A binder for this site has to cover hydrophobic side chains while also accommodating the polar and acidic groups scattered among them. The mostly helical surface belongs to a bacterial lichenan-specific phosphotransferase enzyme IIA component. All structures and outcomes here were computed, and none was measured.

Target sequence: MSVEEISFQIILYGGNARTLAMEAMKHAKASEFELAEQKIEEANEEMSKAHRYQTDLIQGEIRGEEVELRLLLIHAQDHLMNAITVIDLAQEVIELHKKINLSKGDYYVKS

Starting minibinder, 73 residues: NSEEAGGMSQSAVWKLLSQVYALLFRALRHASDPETRKILKEIADEYQGMDGSESEAEKLQELREKLREILSQ

Folding the sequences together gives this model.
């Protein structure tokens, strides 16, 4: 698998993870906390897929195969860091909305 | 506190994985002596076995510090 192909897979799975983390925040805003947490779990699964492709690059370096450093690979790493940041913020947003909901929940409870 | 005993959130573990990846890639790119490359291969083997579970956080912090030390030479 070429560095270009690996980079596209990393962009794909990193992008999926970011999108799922964004969806988690929307669920948290709607007080759908189980769905929000499920979206975070799905985002982490996508991160795990992206990590496997990064491992392929490391194995190439171990074997003495100089992996070509390309703008596409740099871009792929930026996608991963973005996804991690969004997951981090999404977890904080979920916790914030849980706290807000608890302070309101004693006000009006509907089953 | 079972969550506190786990140490880190899942996203913090991904951040450590990304940091270790970047340091390991850089160290492998610059290290030419066989002894250093042998150490880096051992680190890479441990890294390859990781999947981002929260139990990996302490080991990842250890690998990060090892790599920082290697790169500071």
């Amino acid at each position: 698998m070429s560095v270009e192909e690996i980079s596209f897979q990393i962009i794909l799975y990193g992008g999926n993870a970011r999108t799922l983390a964004m969806e988690a925040m929307k669920h948290a805003k709607a007080s759908e906390f189980e769905l929000a947490e499920q979206k975070i779990e799905e985002a982490n699964e996508e991160m795990s897929k992206a990590h496997r492709y990064q491992t392929d690059l490391i194995q190439g370096e171990i074997r003495g195969e100089e992996v070509e450093l390309r703008l596409l690979l740099i871009h792929a790493q930026d996608h991963l860091m973005n996804a991690i940041t969004v997951i981090d913020l999404a977890q904080e947003v979920i916790e914030l909305h849980k706290k807000i909901n608890l302070s309101k929940g004693d006000y009006y409870v509907k089953s | 506190n079972s969550e506190e005993a786990g140490g880190m959130s899942q996203s913090a573990v991904w951040k450590l994985l990304s940091q270790v990846y970047a340091l390991l890639f850089r160290a492998l790119r610059h290290a030419s002596d066989p002894e250093t490359r042998k150490i880096l291969k051992e680190i890479a083997d441990e890294y390859q076995g990781m999947d981002g579970s929260e139990s990996e956080a302490e080991k990842l912090q250890e690998l990060r510090e090892k790599l920082r030390e290697i790169l500071s030479q």

Each design was built on, and compared with, the best one so far, which I call the reference. Mutations always refer to the binder.

The first design made G6→S + L17→M, in a loop and helix 1 of a starting binder that could not be placed reliably on the target. It ranked about the same. Its placement stayed uncertain, and neither mutation was kept.

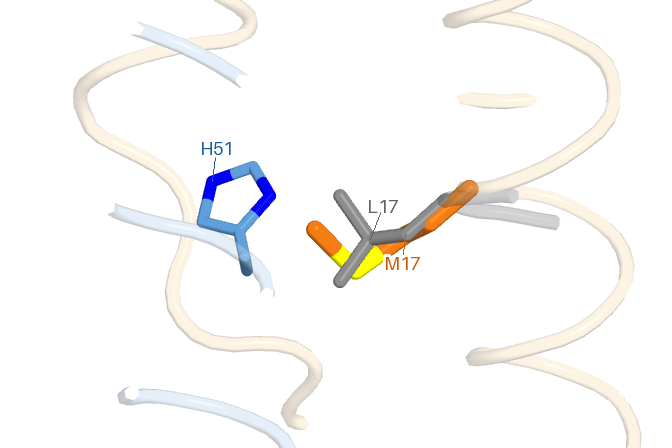
L17→M near target H51, with the old side chain gray, the new one orange and target residues blue. Each close-up shows one of several predicted models, with close polar atoms joined by dashes; a bond that most other predictions lack is treated as absent in the text.

K15→R + Y21→F changed two helix 1 residues whose contacts were likewise undefined. This design ranked far better and became the reference. R15 lay against target I84 and formed a salt bridge with D88, while F21 nestled among target Q54, L57, I58, L73 and Q77. Charge pairing and no longer burying a hydroxyl may both have helped.

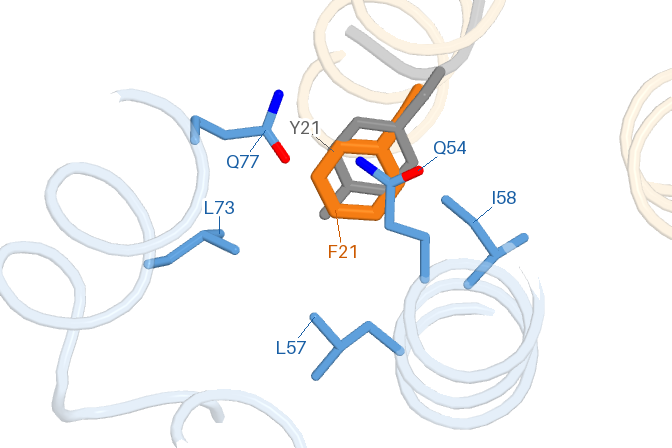
Y21→F among target Q54, L57, I58, L73 and Q77.

S18→T + F21→S replaced that phenylalanine and a serine that only grazed the target. Predicted affinity decreased sharply. T18 met target L80 and M81, but S21 hardly reached the ring's former partners, probably leaving the hydrophobic patch uncovered.

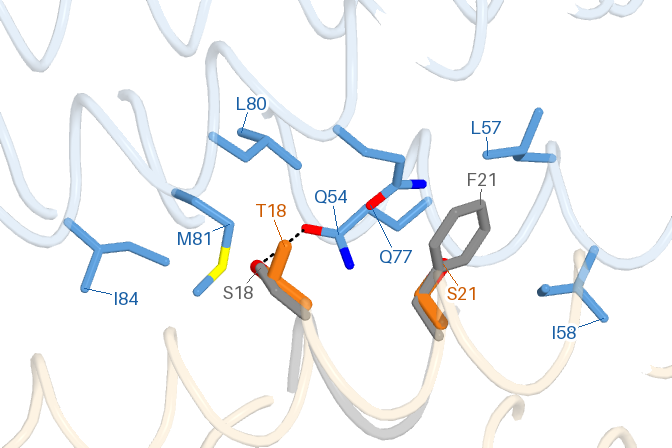
S18→T + F21→S with target Q54, L57, I58, Q77, L80 and M81.

L17→E + L28→R put charges where helix 1 leucines had touched target H51 and target I58, E61 and I62, respectively. The pair was predicted to be very damaging. No reliable binding mode remained, so the contacts could not show why.

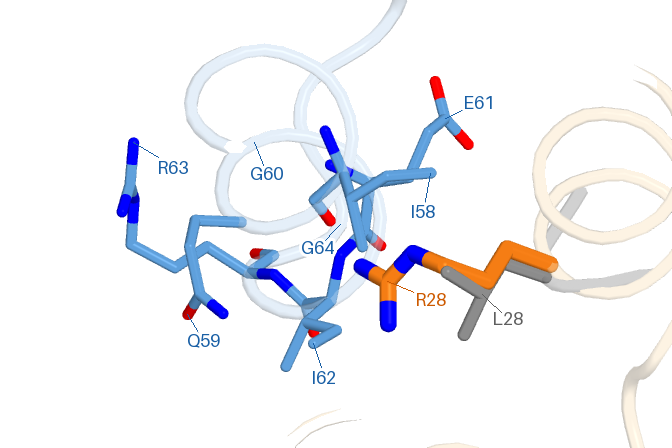
L28→R, overlaid on the earlier design's pose, beside target residues I58 to G64.

L28→E + R29→H changed the same L28 and its neighbor, which paired with target E61 and lay near target R70. This design ranked far worse and could not be placed confidently. Replacing a salt bridge to E61 with a nearby acid plausibly caused repulsion.

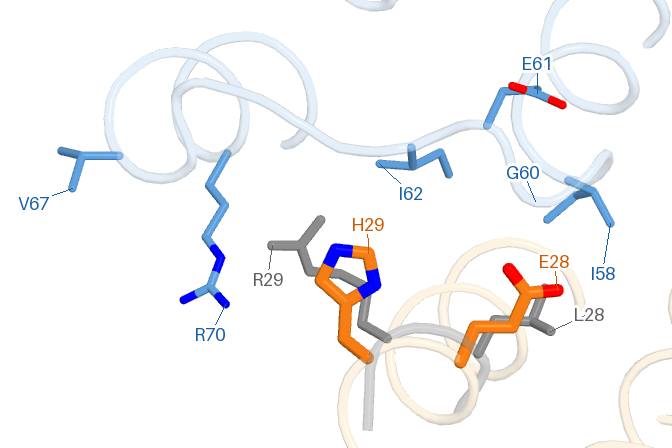
L28→E + R29→H near target I58, E61, I62 and R70.

In Q10→R + S11→A + F25→L, all on helix 1, the old glutamine touched target N44, the serine hydrogen-bonded to target D88, and the phenylalanine covered target I58, E61 and L73. The design outperformed the reference in silico and replaced it. R10 kept its partner, A11 rested on target I87 and D88, and L25 retained target I58 and E61. Binder W14 also gained target H51, suggesting a better-seated helix, though no single mutation could be credited.

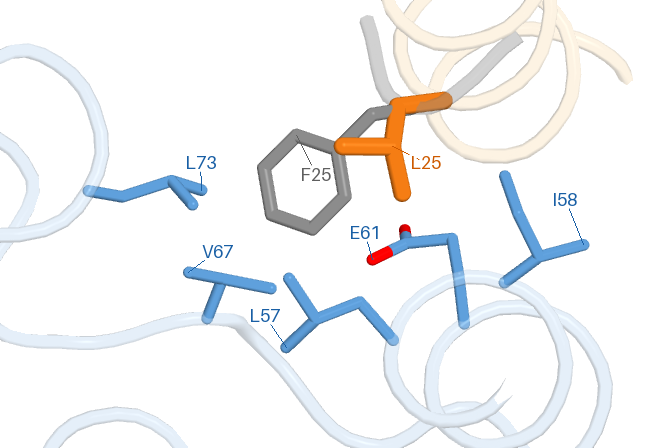
F25→L beside target L57, I58, E61, V67 and L73.

On helix 2, Y47→L + Q48→D altered a tyrosine touching target H51 and I58 and a glutamine touching target T55 and Q59. The result was predicted to bind more weakly. L47 kept only a backbone hydrogen bond to H51, and D48 lost the hydrogen bond to Q59, perhaps because both replacements were too short.

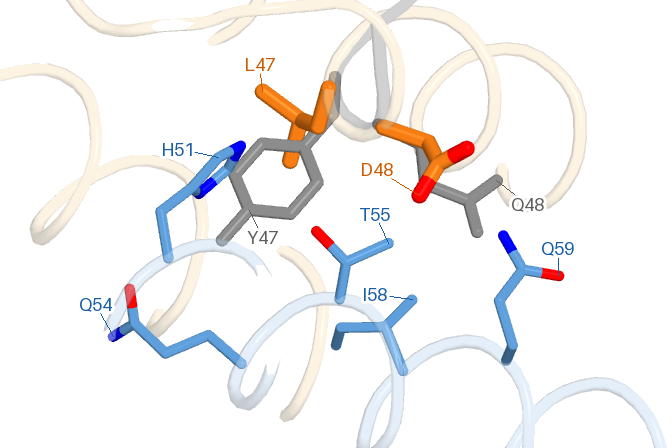
Y47→L + Q48→D with target H51, T55, I58 and Q59.

S9→T + A22→W changed a loop serine that brushed target D88 and Q91 and a helix 1 alanine with no lasting contact. Predicted affinity increased, and both were carried forward. T9 remained peripheral, whereas W22 reached target L69 and Q77. That added packing was a plausible cause, although it was not tested alone.

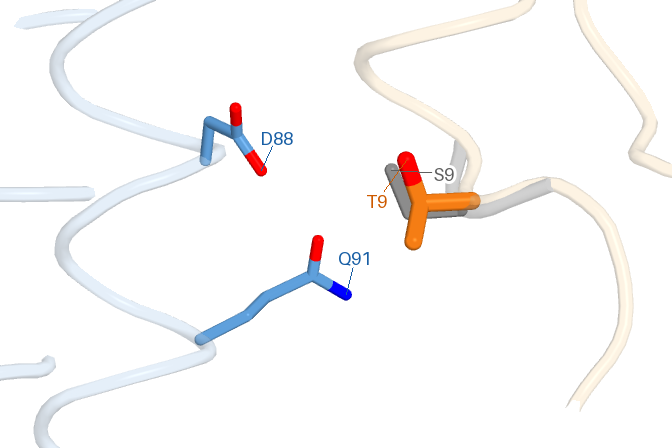
S9→T near target D88 and Q91.

W14→Q + R15→K + F21→Q replaced a helix 1 tryptophan spanning target N44, M47, S48, H51 and I84, the arginine paired with target D88, and the ring on target L57 and I58. It underperformed badly in silico. Both glutamines made hydrogen bonds, but these apparently could not repay the reduced packing and the salt bridge that K15 failed to form.

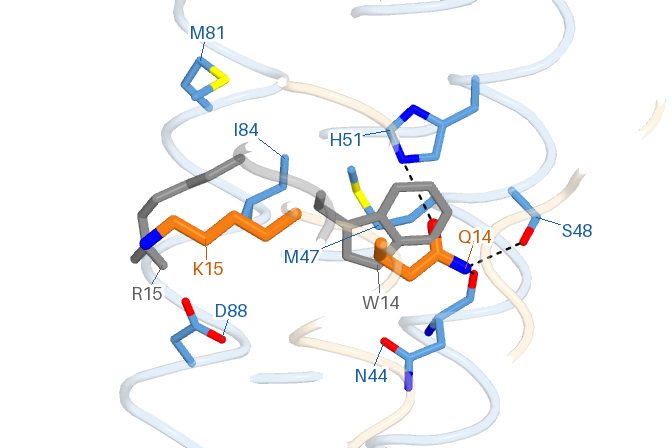
W14→Q + R15→K with target N44, M47, H51, I84 and D88.

T9→K + L63→N involved the loop threonine skimming target D88 and Q91 and a helix 3 leucine without a stable target contact. The pair was predicted to be advantageous and gave the new reference. K9 formed a salt bridge with target E92, and binder Y47 gained target Q54. The new charge pair may explain the gain, though N63, still outside the interface, could have acted indirectly.

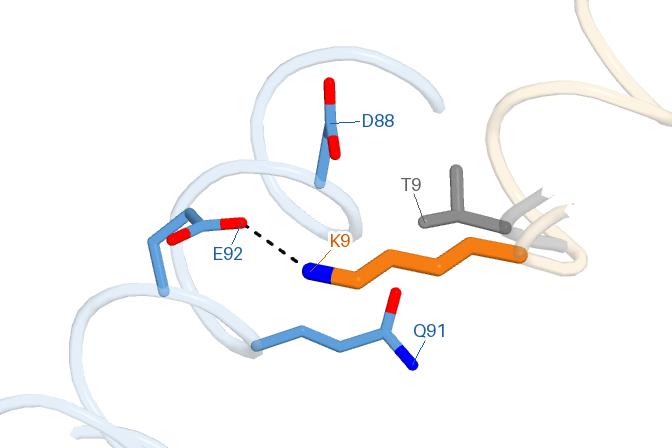
T9→K near target D88, Q91 and E92.

S2→A + D51→N changed two loop residues, of which only D51 engaged the target, through a backbone hydrogen bond to S48. The ranking hardly moved, and the reference stayed. N51 merely brushed target S48 and R52, suggesting that the bond mattered little.

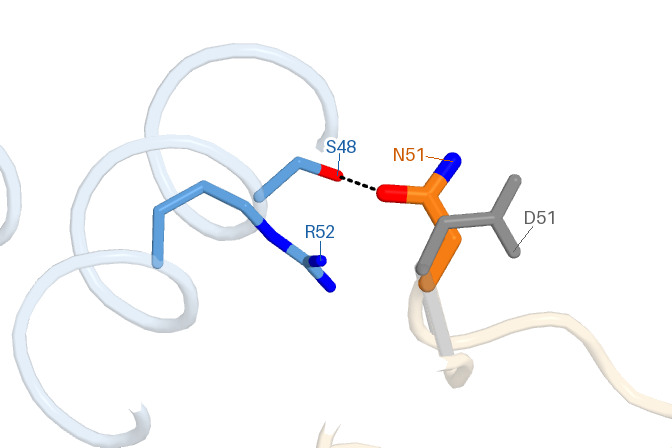
D51→N near target S48 and R52.

Y47→F + Q48→E returned to helix 2, where the tyrosine lay across target H51, Q54, T55 and I58 and the glutamine hydrogen-bonded to target Q59. The pair was predicted to be tolerated, with no gain, and was not kept. F47 preserved most of the ring's packing and E48 still reached Q59. Set against the earlier leucine and aspartate, this suggested that ring shape and side-chain length mattered more than the hydroxyl or the amide.

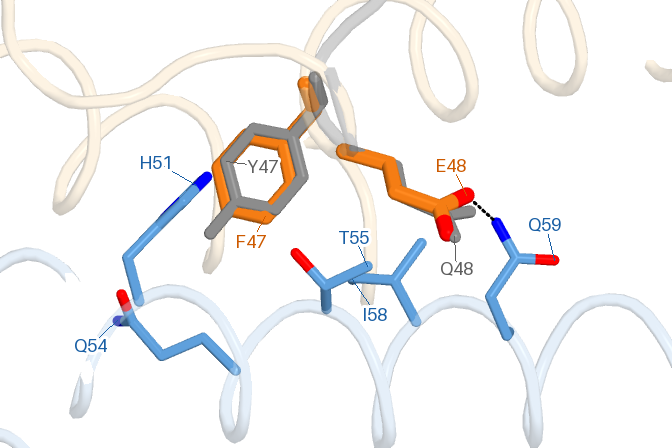
Y47→F + Q48→E with target H51, Q54, T55, I58 and Q59.

A11→E + R15→N + R37→N altered two residues touching target D88 and a helix 2 arginine that grazed target E61 and I62. Predicted affinity decreased greatly. N15 lost the salt bridge while E11 put a negative charge beside D88, likely turning attraction into repulsion. N37 made no lasting contact.

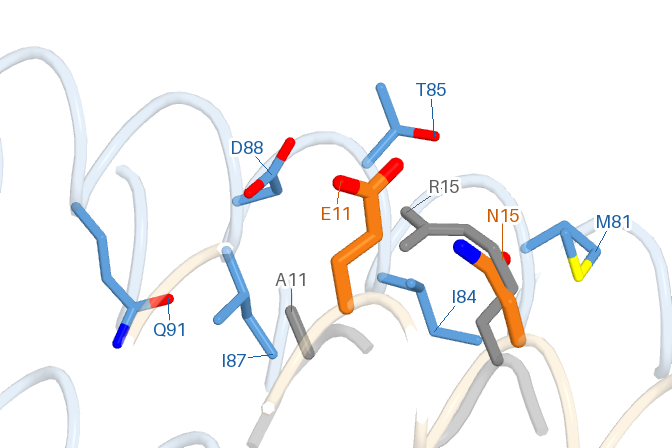
A11→E + R15→N near target M81, I84 and D88.

A11→T + R15→K + A44→T changed the same two neighbors of target D88, plus a helix 2 alanine just within reach of target I58 and I62. This design ranked worse. Yet T11 hydrogen-bonded to D88, K15 kept the salt bridge, and T44 settled against both isoleucines. Binder Y47 lost target Q54 and I58, so the bulkier threonines may have shifted the helices, though the cause remained unclear.

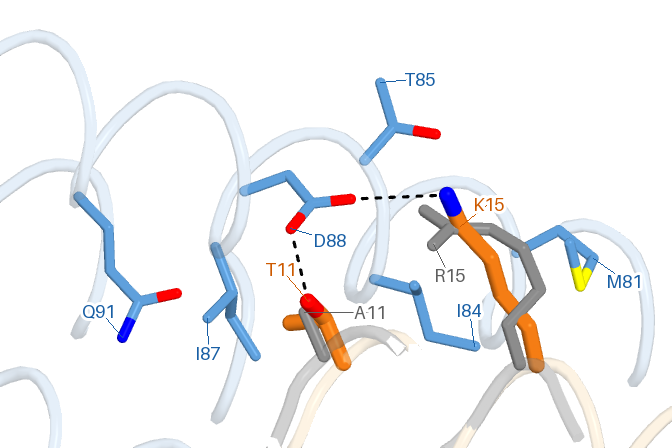
A11→T + R15→K near target I84, I87 and D88.

R15→K + F21→Q exchanged the arginine on target I84 and D88 and the ring on target Q54, L57, I58 and Q77, this time leaving W14 in place. The design was predicted to bind far more weakly. K15 only skimmed I84, and Q21 gave up L57 and Q77 for hydrogen bonds to target H51, Q54 and T55. Even with the tryptophan present, those bonds seemed a poor substitute for the ring and the salt bridge.

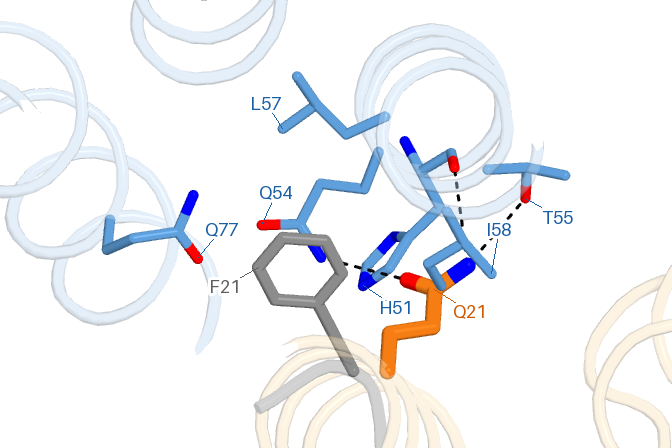
F21→Q among target H51, Q54, T55, L57, I58 and Q77.

F21→W + L28→K enlarged that ring and replaced the leucine resting on target E61 and I62. Predicted affinity was essentially unchanged, so the reference stood. W21 kept the phenylalanine's partners and added a hydrogen bond to the backbone of target Q54. K28 kept the leucine's packing and formed a salt bridge with E61, probably because lysine offers a nonpolar stem as well as a charged tip.

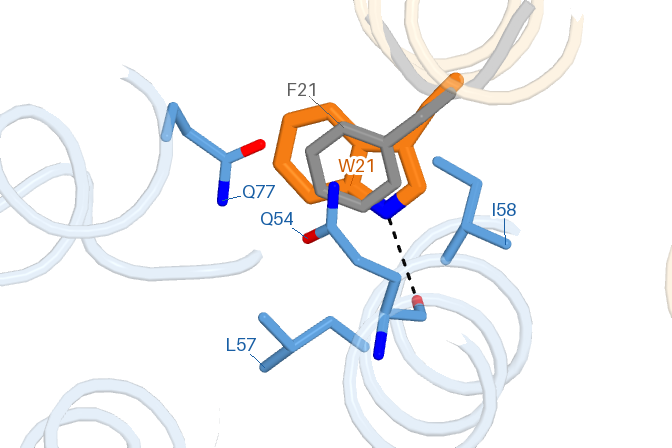
F21→W among target Q54, L57, I58 and Q77.

In A11→I + R29→Q, the alanine had sat against target D88, while the arginine had paired with target E61, touched E66 and hydrogen-bonded to the backbone of V67. The combination was predicted to be severely damaging. I11 pressed against target I84, I87 and D88, and Q29 made hydrogen bonds to E61 and V67 but no salt bridge. Losing that charge pair, crowding at position 11, or both could have been responsible.

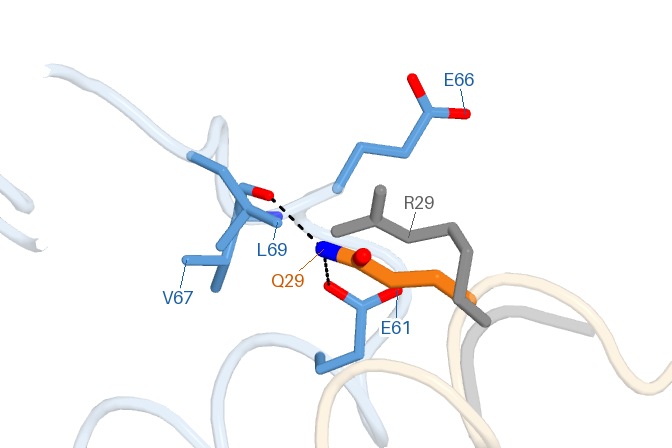
R29→Q near target E61, E66, V67 and L69.

L25→K + K41→Y replaced a helix 1 leucine on target I58, E61 and V67 and a helix 2 lysine on target I62. It performed on a par with the reference in silico and was not carried forward. Y41 still touched I62. K25 left I58 but formed a salt bridge with E61 and took over binder R29's hydrogen bond to the V67 backbone, so gains and losses may have cancelled.

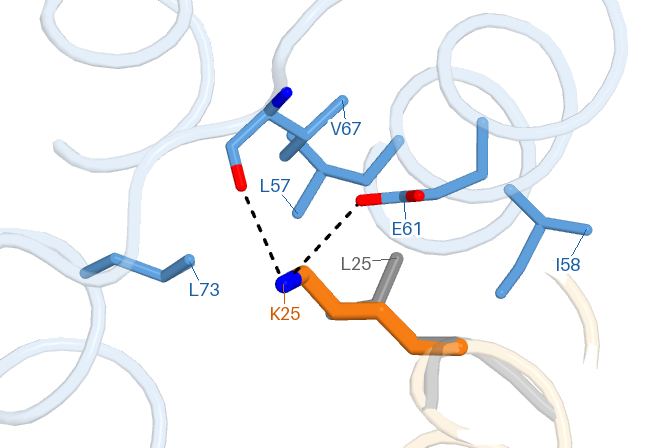
L25→K beside target I58, E61 and V67.

L25→G + Y47→K changed that same leucine and the tyrosine covering target H51, Q54, T55 and I58. The design ranked far worse. Its position on the target became uncertain, leaving no contacts to interpret. Removing packing from two helices at once was a plausible cause, and glycine may also have destabilized helix 1.

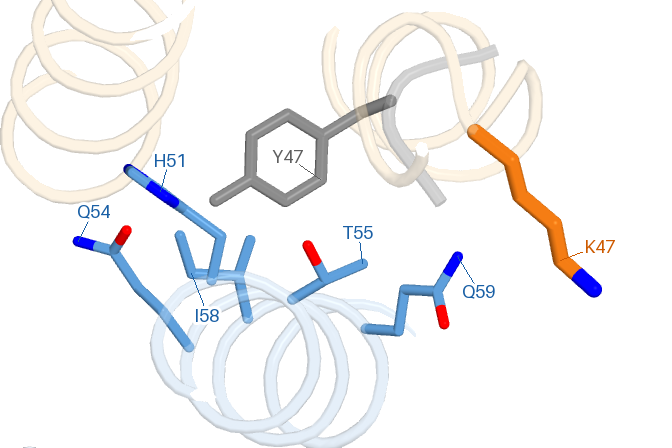
Y47→K with target H51, Q54, T55, I58 and Q59.

The best design overall was the one that introduced T9→K + L63→N. Relative to the start it carried S9→K + Q10→R + S11→A + K15→R + Y21→F + A22→W + F25→L + L63→N, ranked far better, and had a confidently predicted interface.

Final sequence: NSEEAGGMKRAAVWRLLSQVFWLLLRALRHASDPETRKILKEIADEYQGMDGSESEAEKLQENREKLREILSQ

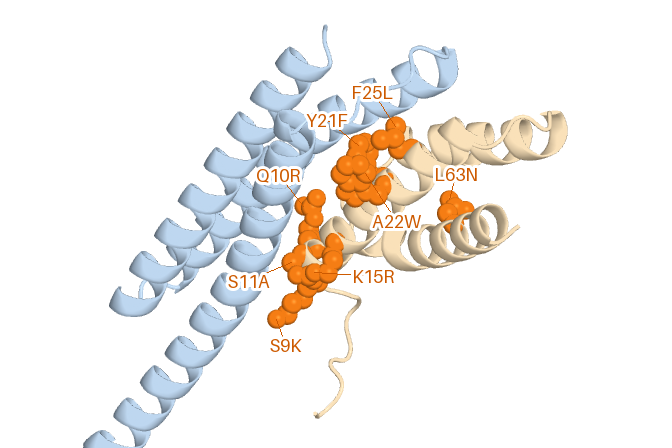
The whole final complex, with the target pale blue, the binder pale orange and the side chains that differ from the start as orange spheres.

The predictions favored a binder with aromatic side chains at the center of the interface, though every mutation came with others, so individual roles were inferred. Position 21 suited phenylalanine or tryptophan over target L57 and I58, and position 47 suited tyrosine or phenylalanine against target H51 and I58. Binder W14 covered target M47, H51 and I84, and W22 extended the packing to target L69. Positions 25 and 28 accepted leucine or lysine near target E61, and position 48 accepted glutamine or glutamate, both long enough to reach target Q59.

Around that core, the predictions favored positive charges facing the target's acids: binder R15 with D88, R29 with E61 and K9 with E92, together with a small alanine at position 11. They disfavored designs that put serine or glutamine at position 21, removed the ring at 47, gave up the arginine at 15 or 29, or placed an acid beside target D88 or E61.